# Designing a minibinder against cobalt-precorrin-5A hydrolase

An arginine on the N-terminal loop of our target, cobalt-precorrin-5A hydrolase from Pseudomonas, faces an unusual mix of binder side chains: a glutamate, a tyrosine and another arginine. The binder is an 84-residue miniprotein that lies along this loop and reaches over to a leucine near the end of a helix. Nothing here comes from an assay, as every structure and every effect on binding is a model's prediction.

Target sequence (possibly one domain of the protein): MNEVRDRPLWVVGLGCQRGCSALELRLLMEDGLRECRLELADVAAIASIDDKSDEEGLLELGRGLGLTIGFFSARELATYESQLSHRSDIAFERTGCYGVAESAALAMATRLTGSPATLAIPRRKSPHATFALATAI

Starting binder: GIRTQFALDLKEEEFSKLVKDVIKDFRALKEKYPKESMTIRVFLFDEKHAQKLADAIKKELGKDAELYRIPGSGLFIFEVEVNQ

Predicted structure:
Amino acid sequence: MNEVRDRPLWVVGLGCQRGCSALELRLLMEDGLRECRLELADVAAIASIDDKSDEEGLLELGRGLGLTIGFFSARELATYESQLSHRSDIAFERTGCYGVAESAALAMATRLTGSPATLAIPRRKSPHATFALATAI
Amino acid sequence: GIRTQFALDLKEEEFSKLVKDVIKDFRALKEKYPKESMTIRVFLFDEKHAQKLADAIKKELGKDAELYRIPGSGLFIFEVEVNQ
Repeated sequence: MNEVRDRPLWVVGLGCQRGCSALELRLLMEDGLRECRLELADVAAIASIDDKSDEEGLLELGRGLGLTIGFFSARELATYESQLSHRSDIAFERTGCYGVAESAALAMATRLTGSPATLAIPRRKSPHATFALATAI
Repeated sequence: GIRTQFALDLKEEEFSKLVKDVIKDFRALKEKYPKESMTIRVFLFDEKHAQKLADAIKKELGKDAELYRIPGSGLFIFEVEVNQ
């Protein structure tokens, strides 16, 4: 019988503009994870808004990392609005969600565990993408 | 690299197939990427399934898997390194 150790869950949320490259997304993710001394291998899943479910850069990132990408509707993400560190009117106009990266990370961590989630790293930006990190303990 | 899948809420027939698929994936990854660090990761809701998967990997492949629990949830993680 194998020993079972406790482990925190780390979920990355990503938002991106149309046509954002997988390389930009990966670099943003690596930079953000470094703030918590985390590596790509520590990440359990990636999440985003379902409007971006056909973005090749995001899909390529998930395939390249071997990570599942969870997609959520703007309505599902709206339930996390009160937990956002920043509200973007531009993001809301484009997607119906004020903070895709933060909301998606929270939503996916909640989906995976059935428990409340919290932001470990609030929104970070690159020229065409956003990143956030969530956990559920 | 890491190969992650979610095997949540499986019936016994589906779990039996999962075990065979993980063994098949292990062998394929070892052949295709013999010198890279490769991890197979499976998320499961059932600790007994996680233990049975670890037992099968030990029996069929001679590898010791790591098992983890996410505190406050019913979620378990199975991990095995393909190329130690």

In the starting complex, binder L67 and R69, on the third strand, make backbone hydrogen bonds with target R5 and R7. Binder E79 forms a salt bridge with R7, the arginine above, while binder F6 and L75 rest against the leucine, target L112.

All replacements are in the binder. Each variant is compared with the parent sequence, meaning the best design up to that point.

## Q51N

Predicted affinity is about the same with Q51N. On the binder's second helix, Q51 hydrogen bonds to the backbone of target N2, and the shorter asparagine also bonds to that residue. Binder D55 gains a hydrogen bond to N2 while binder A65 loses one. These exchanges seem to balance, and the parent sequence stays.

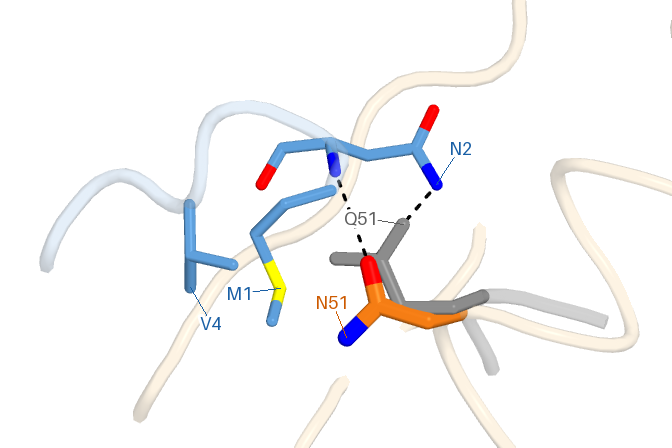
Q51N beside target M1, N2 and V4, with the old side chain in gray, the new one in orange and target residues in blue. Dashes in these pictures mark polar contacts in a single prediction; the discussion ignores those that don't recur across predictions.

## F6V

F6V is predicted to bind more weakly. F6, on the binder's first strand, lies against target T68 and L112. Valine is also hydrophobic but may be too short to fill that space. The variant cannot be placed on the target with confidence, so this remains an inference.

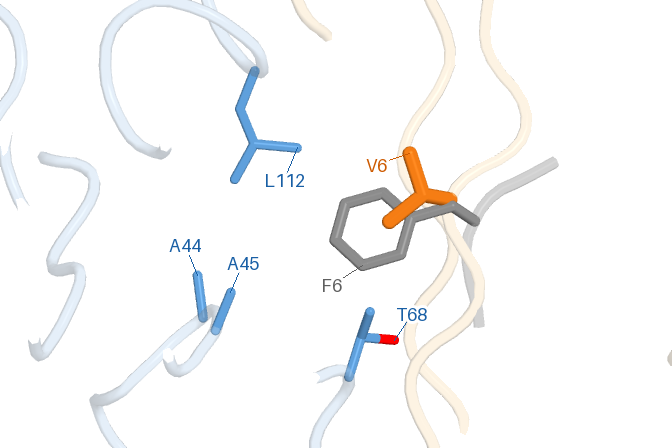
F6V with target A44, A45, T68 and L112.

## T4L + F43A + A65N

The predicted effect of T4L + F43A + A65N is negative. In the parent sequence, binder T4 hydrogen bonds to target G66 through both backbone and side chain, binder F43 touches target A44, and the backbone of binder A65 bonds to target N2. Leucine lacks threonine's hydroxyl and alanine lacks the ring, but no reliable complex emerges and the loss cannot be assigned to one replacement.

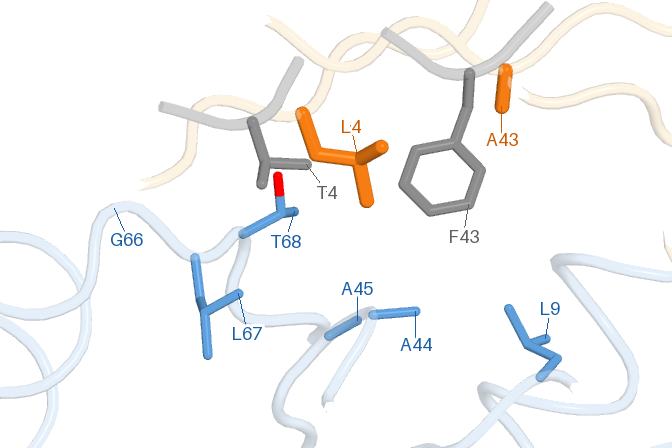
T4L and F43A near target L9, A44, A45, G66, L67 and T68.

## E79D

E79D scores below the parent sequence. From the binder's fourth strand, E79 forms the salt bridge with target R7. Aspartate keeps the charge but is one methylene shorter, which could leave it out of comfortable reach. The variant's binding mode is too uncertain to confirm that.

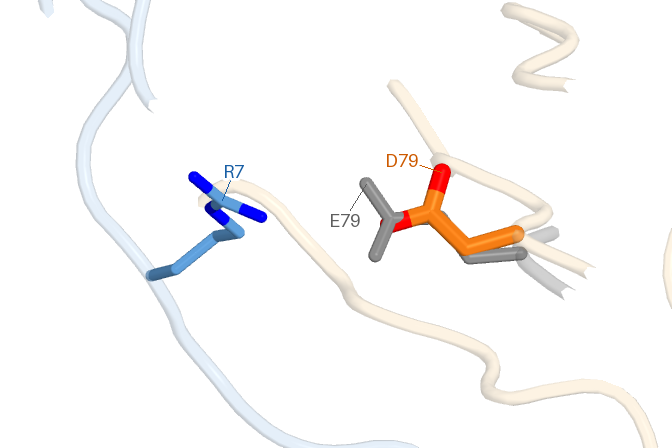
E79D and target R7.

## Q51L + L75A + E79D

Predicted affinity is far lower with Q51L + L75A + E79D, and the binder finds no well-defined position. Leucine at 51 cannot make the side-chain hydrogen bond to target N2, and alanine at 75 offers little surface to target L112. E79D is already unfavorable alone. The other two probably add to its cost, in unknown shares.

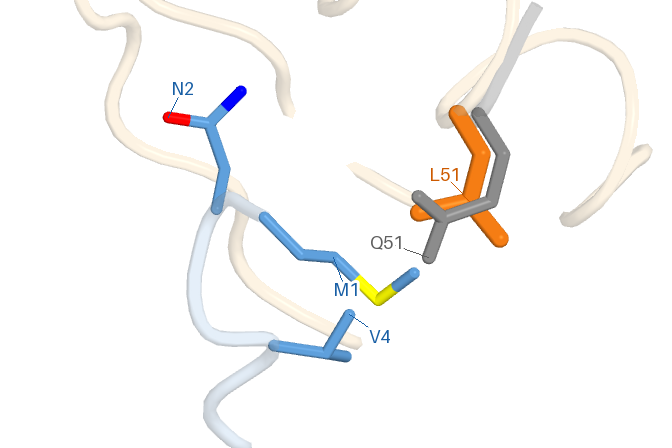
Q51L with target M1, N2 and V4.

## E47K

E47K is predicted to bind much more weakly. E47, on the binder's second helix, only grazes target V4, and the variant yields no trustworthy structure of the complex, so contacts do not explain the drop. A positive charge might be unwelcome near a target loop that carries R5 and R7.

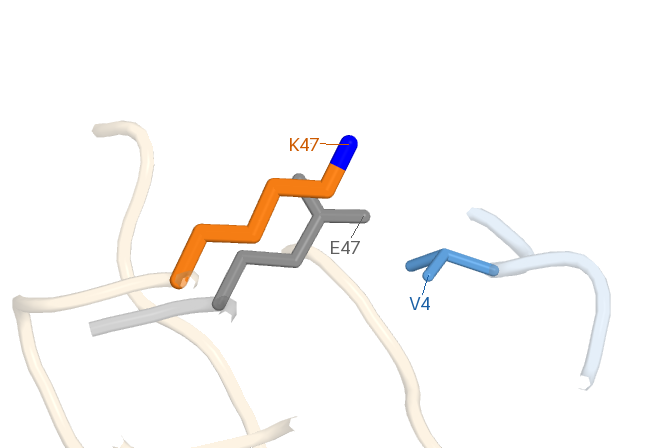
E47K next to target V4.

## F6R + E66Q + E79D

F6R + E66Q + E79D scores far below the parent sequence. It puts a charge where binder F6 meets target T68 and L112, neutralizes a glutamate at the fringe of target R5, and again shortens the partner of target R7. Each could hurt, but the placement of the binder is unresolved and only E79D has been tried alone.

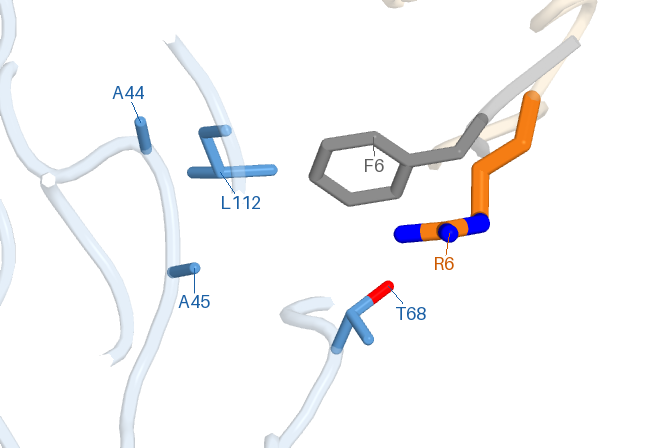
F6R, with the variant laid onto the earlier design's pose, near target A44, A45, T68 and L112.

## F45R

With F45R, predicted affinity is much higher. The phenylalanine, in a binder loop, makes only glancing contact with target L112. Arginine instead hydrogen bonds to the backbone of target R111 and L112.

Those residues lie near the C-terminal end of a helix, where carbonyl oxygens often lack partners and a positive charge is welcome. A long side chain with several hydrogen bond donors suits such a spot, which likely explains the gain. This variant becomes the parent sequence.

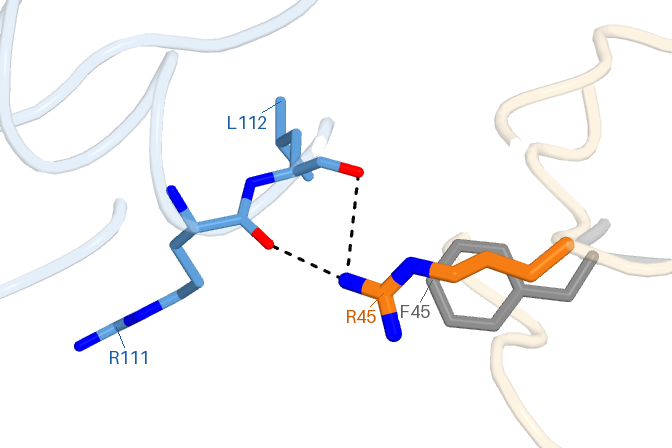
F45R with target R111 and L112.

## I2M

I2M leaves predicted affinity essentially unchanged. Isoleucine and methionine both sit against target A41 from the start of the binder's first strand. One hydrophobic side chain seems to serve as well as the other, and the replacement is not kept here.

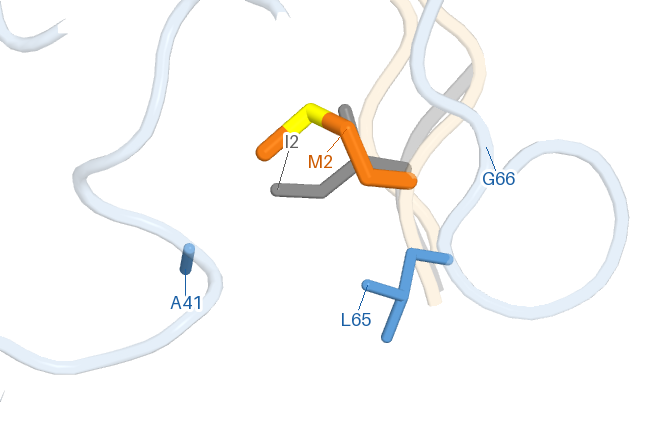
I2M near target A41, L65 and G66.

## F6Q

F6Q scores level with the parent sequence and is set aside. Glutamine keeps the contact with target L112 but gives up the one with target T68, so an aromatic ring appears dispensable. Glutamine may reach farther than valine can, although F6V was tested before R45 was present.

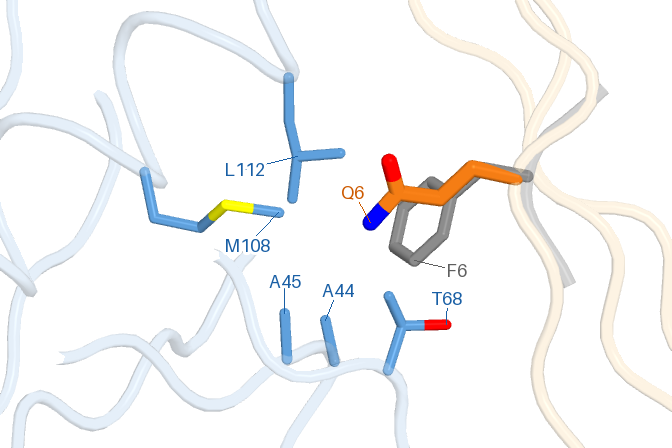
F6Q among target A44, A45, T68, M108 and L112.

## F6E + P71R + E79N

The predicted effect of F6E + P71R + E79N is strongly negative. Binder E6 gains a salt bridge with target R111 but abandons target T68 and L112. In the loop after the third strand, R71 loses proline's contact with target D6 and only brushes target R7 and I137. Binder N79 has no lasting partner, so the salt bridge to target R7 is gone.

The backbone hydrogen bond between binder T4 and target G66 also disappears. The new salt bridge and some extra packing by binder F43 and L75 apparently cannot offset these combined losses.

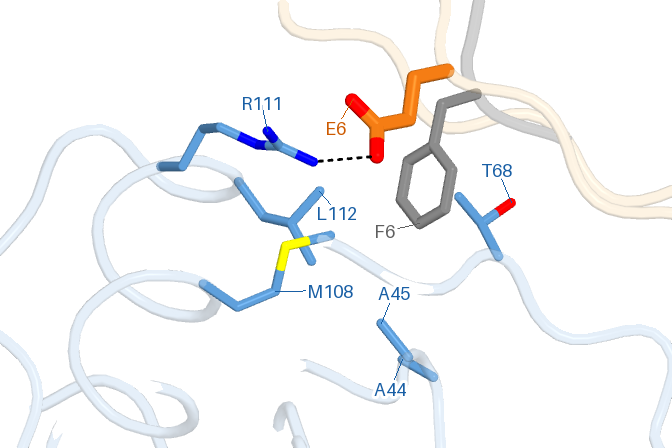
F6E with target A44, A45, T68, M108, R111 and L112.

## A54G

Predicted affinity is lower with A54G. This position on the binder's second helix hardly meets the target, skimming N2 as alanine and M1 as glycine. Around it, however, binder Q51, A65 and L67 all lose their contacts with target N2, and L67 shifts to target M1. Glycine tends to loosen helices and may unsettle the surface that holds the target's N-terminus.

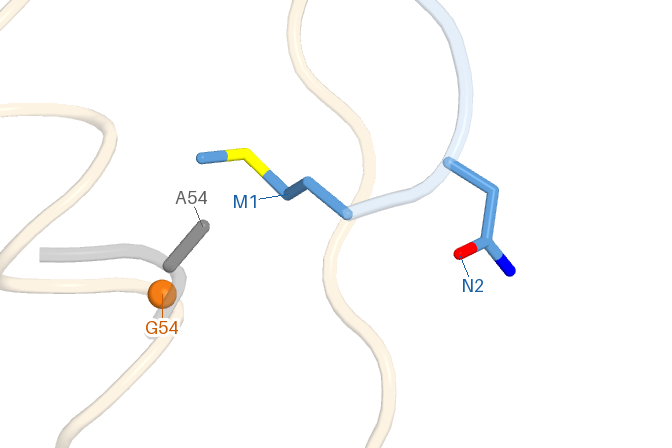
A54G beside target M1 and N2.

## L75K

L75K is predicted to bind far more weakly. Leucine leans on target L112 from a binder loop, whereas lysine leaves it and only skirts target T113 and S115. Binder R45 also loses its hydrogen bond to target R111, and binder P71 its contact with target D6.

New contacts appear, including a salt bridge from binder E81 to target R7, without making up the difference. A charged side chain seems a poor match for this hydrophobic spot.

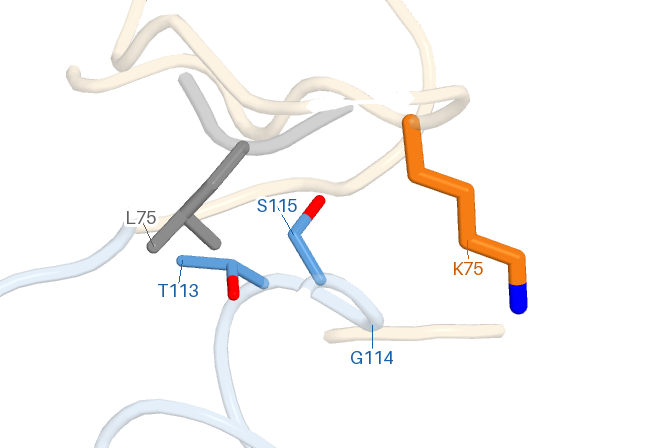
L75K, with the old binder laid onto the new pose, near target T113, G114 and S115.

## I2M + F43L + G72K

I2M + F43L + G72K scores above the parent sequence and takes its place. Binder M2 lies only loosely by target A41, L65 and G66. On the second strand, L43 meets target L112, where phenylalanine touched target A44. Binder K72 retains glycine's backbone hydrogen bond to target S115.

Packing also spreads, with binder T4 reaching target L67, binder F6 reaching target M108 and binder L75 reaching target L9. A snugger hydrophobic fit is a plausible cause. I2M was neutral alone, but no variant separates F43L from G72K, and all three carry forward.

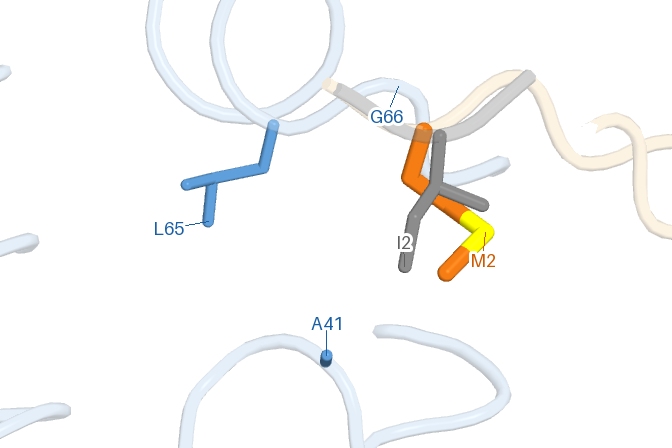
I2M with target A41, L65 and G66.

## E47L

E47L makes no appreciable difference to predicted affinity and is not adopted. Like glutamate, leucine is only marginally in touch with target V4. Binder Q51 loses its hydrogen bond to the backbone of target N2, and binder F76 its contact with V4, at no evident cost. The negative charge thus seems unnecessary, suggesting that the trouble with E47K lay in adding lysine.

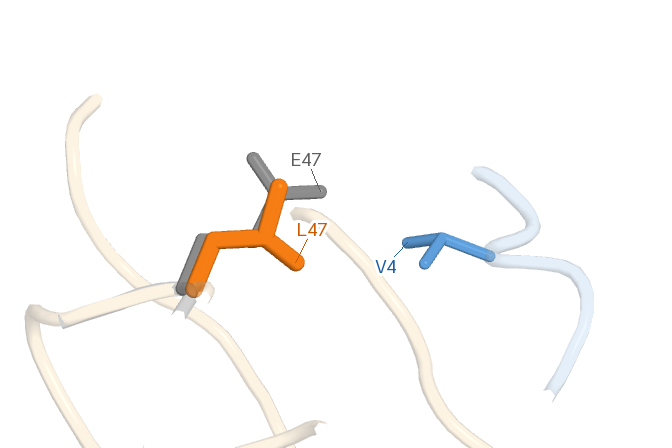
E47L and target V4.

## T4V

For T4V, the predicted effect is negative. Valine has nearly threonine's shape, and it keeps both the backbone pairing with target G66 and the contact with target L67. It even adds a backbone hydrogen bond to target T68. What it lacks is the hydroxyl that bonds to the backbone of G66, the likeliest reason for the decline.

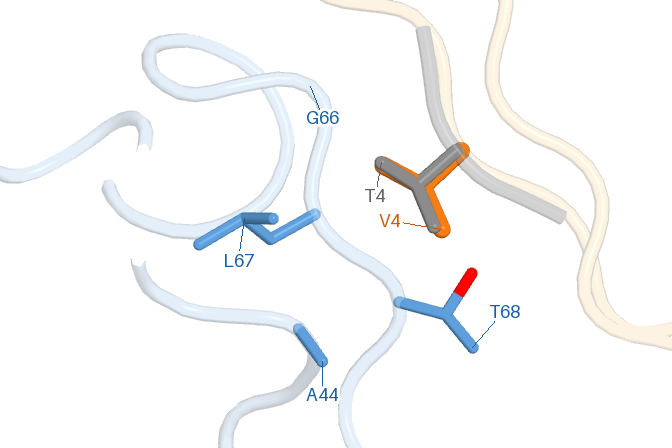
T4V alongside target A44, G66, L67 and T68.

## F6I

F6I is predicted to bind more tightly and is kept. In this parent sequence, binder F6 touches target A45, T68, M108 and L112, while isoleucine touches only T68 and L112. Elsewhere, binder L8 now reaches target L112, and binder Q51 adds a contact with target M1 and a hydrogen bond to target N2.

Isoleucine suits a strand and is one carbon larger than valine. It may span the gap while leaving more room for its neighbors than the ring does, though the variants at this position come from different parents.

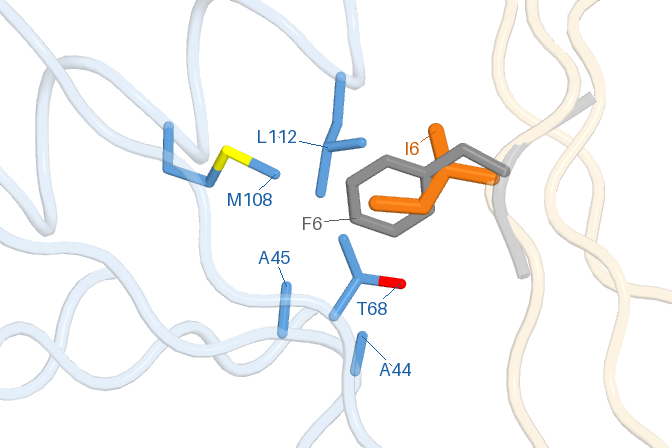
F6I with target A44, A45, T68, M108 and L112.

## What this target wants from a binder

The best design carries I2M + F6I + F43L + F45R + G72K. It scores far above the starting binder, and its interface is predicted with confidence.

Final binder: GMRTQIALDLKEEEFSKLVKDVIKDFRALKEKYPKESMTIRVLLRDEKHAQKLADAIKKELGKDAELYRIPKSGLFIFEVEVNQ

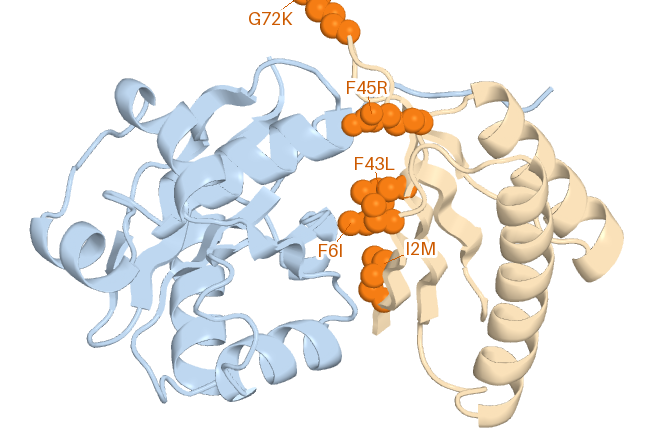
The whole final complex, with the target in pale blue, the binder in pale orange and side chains that differ from the start as orange spheres.

The predictions favor a hydrophobic cluster around target L112, formed here by binder I6, L8, L43 and L75. Isoleucine does best among the residues tried at position 6, and position 75 prefers leucine to lysine. Beside this cluster, arginine at binder position 45 bonds to the backbone at the end of the target helix and gives the largest predicted gain.

Along the target's N-terminal loop, the favored designs keep the backbone pairing of binder L67 and R69 with target R5 and R7, as well as a full-length glutamate at binder position 79 to meet R7. At binder position 4, they use threonine's hydroxyl to engage target G66. Binder positions 2 and 51 tolerate the conservative replacements tried.

The predictions argue against valine at binder position 4, and at position 6 in the background tested. They also disfavor aspartate at 79, glycine at helical position 54, and lysine at 47 or 75.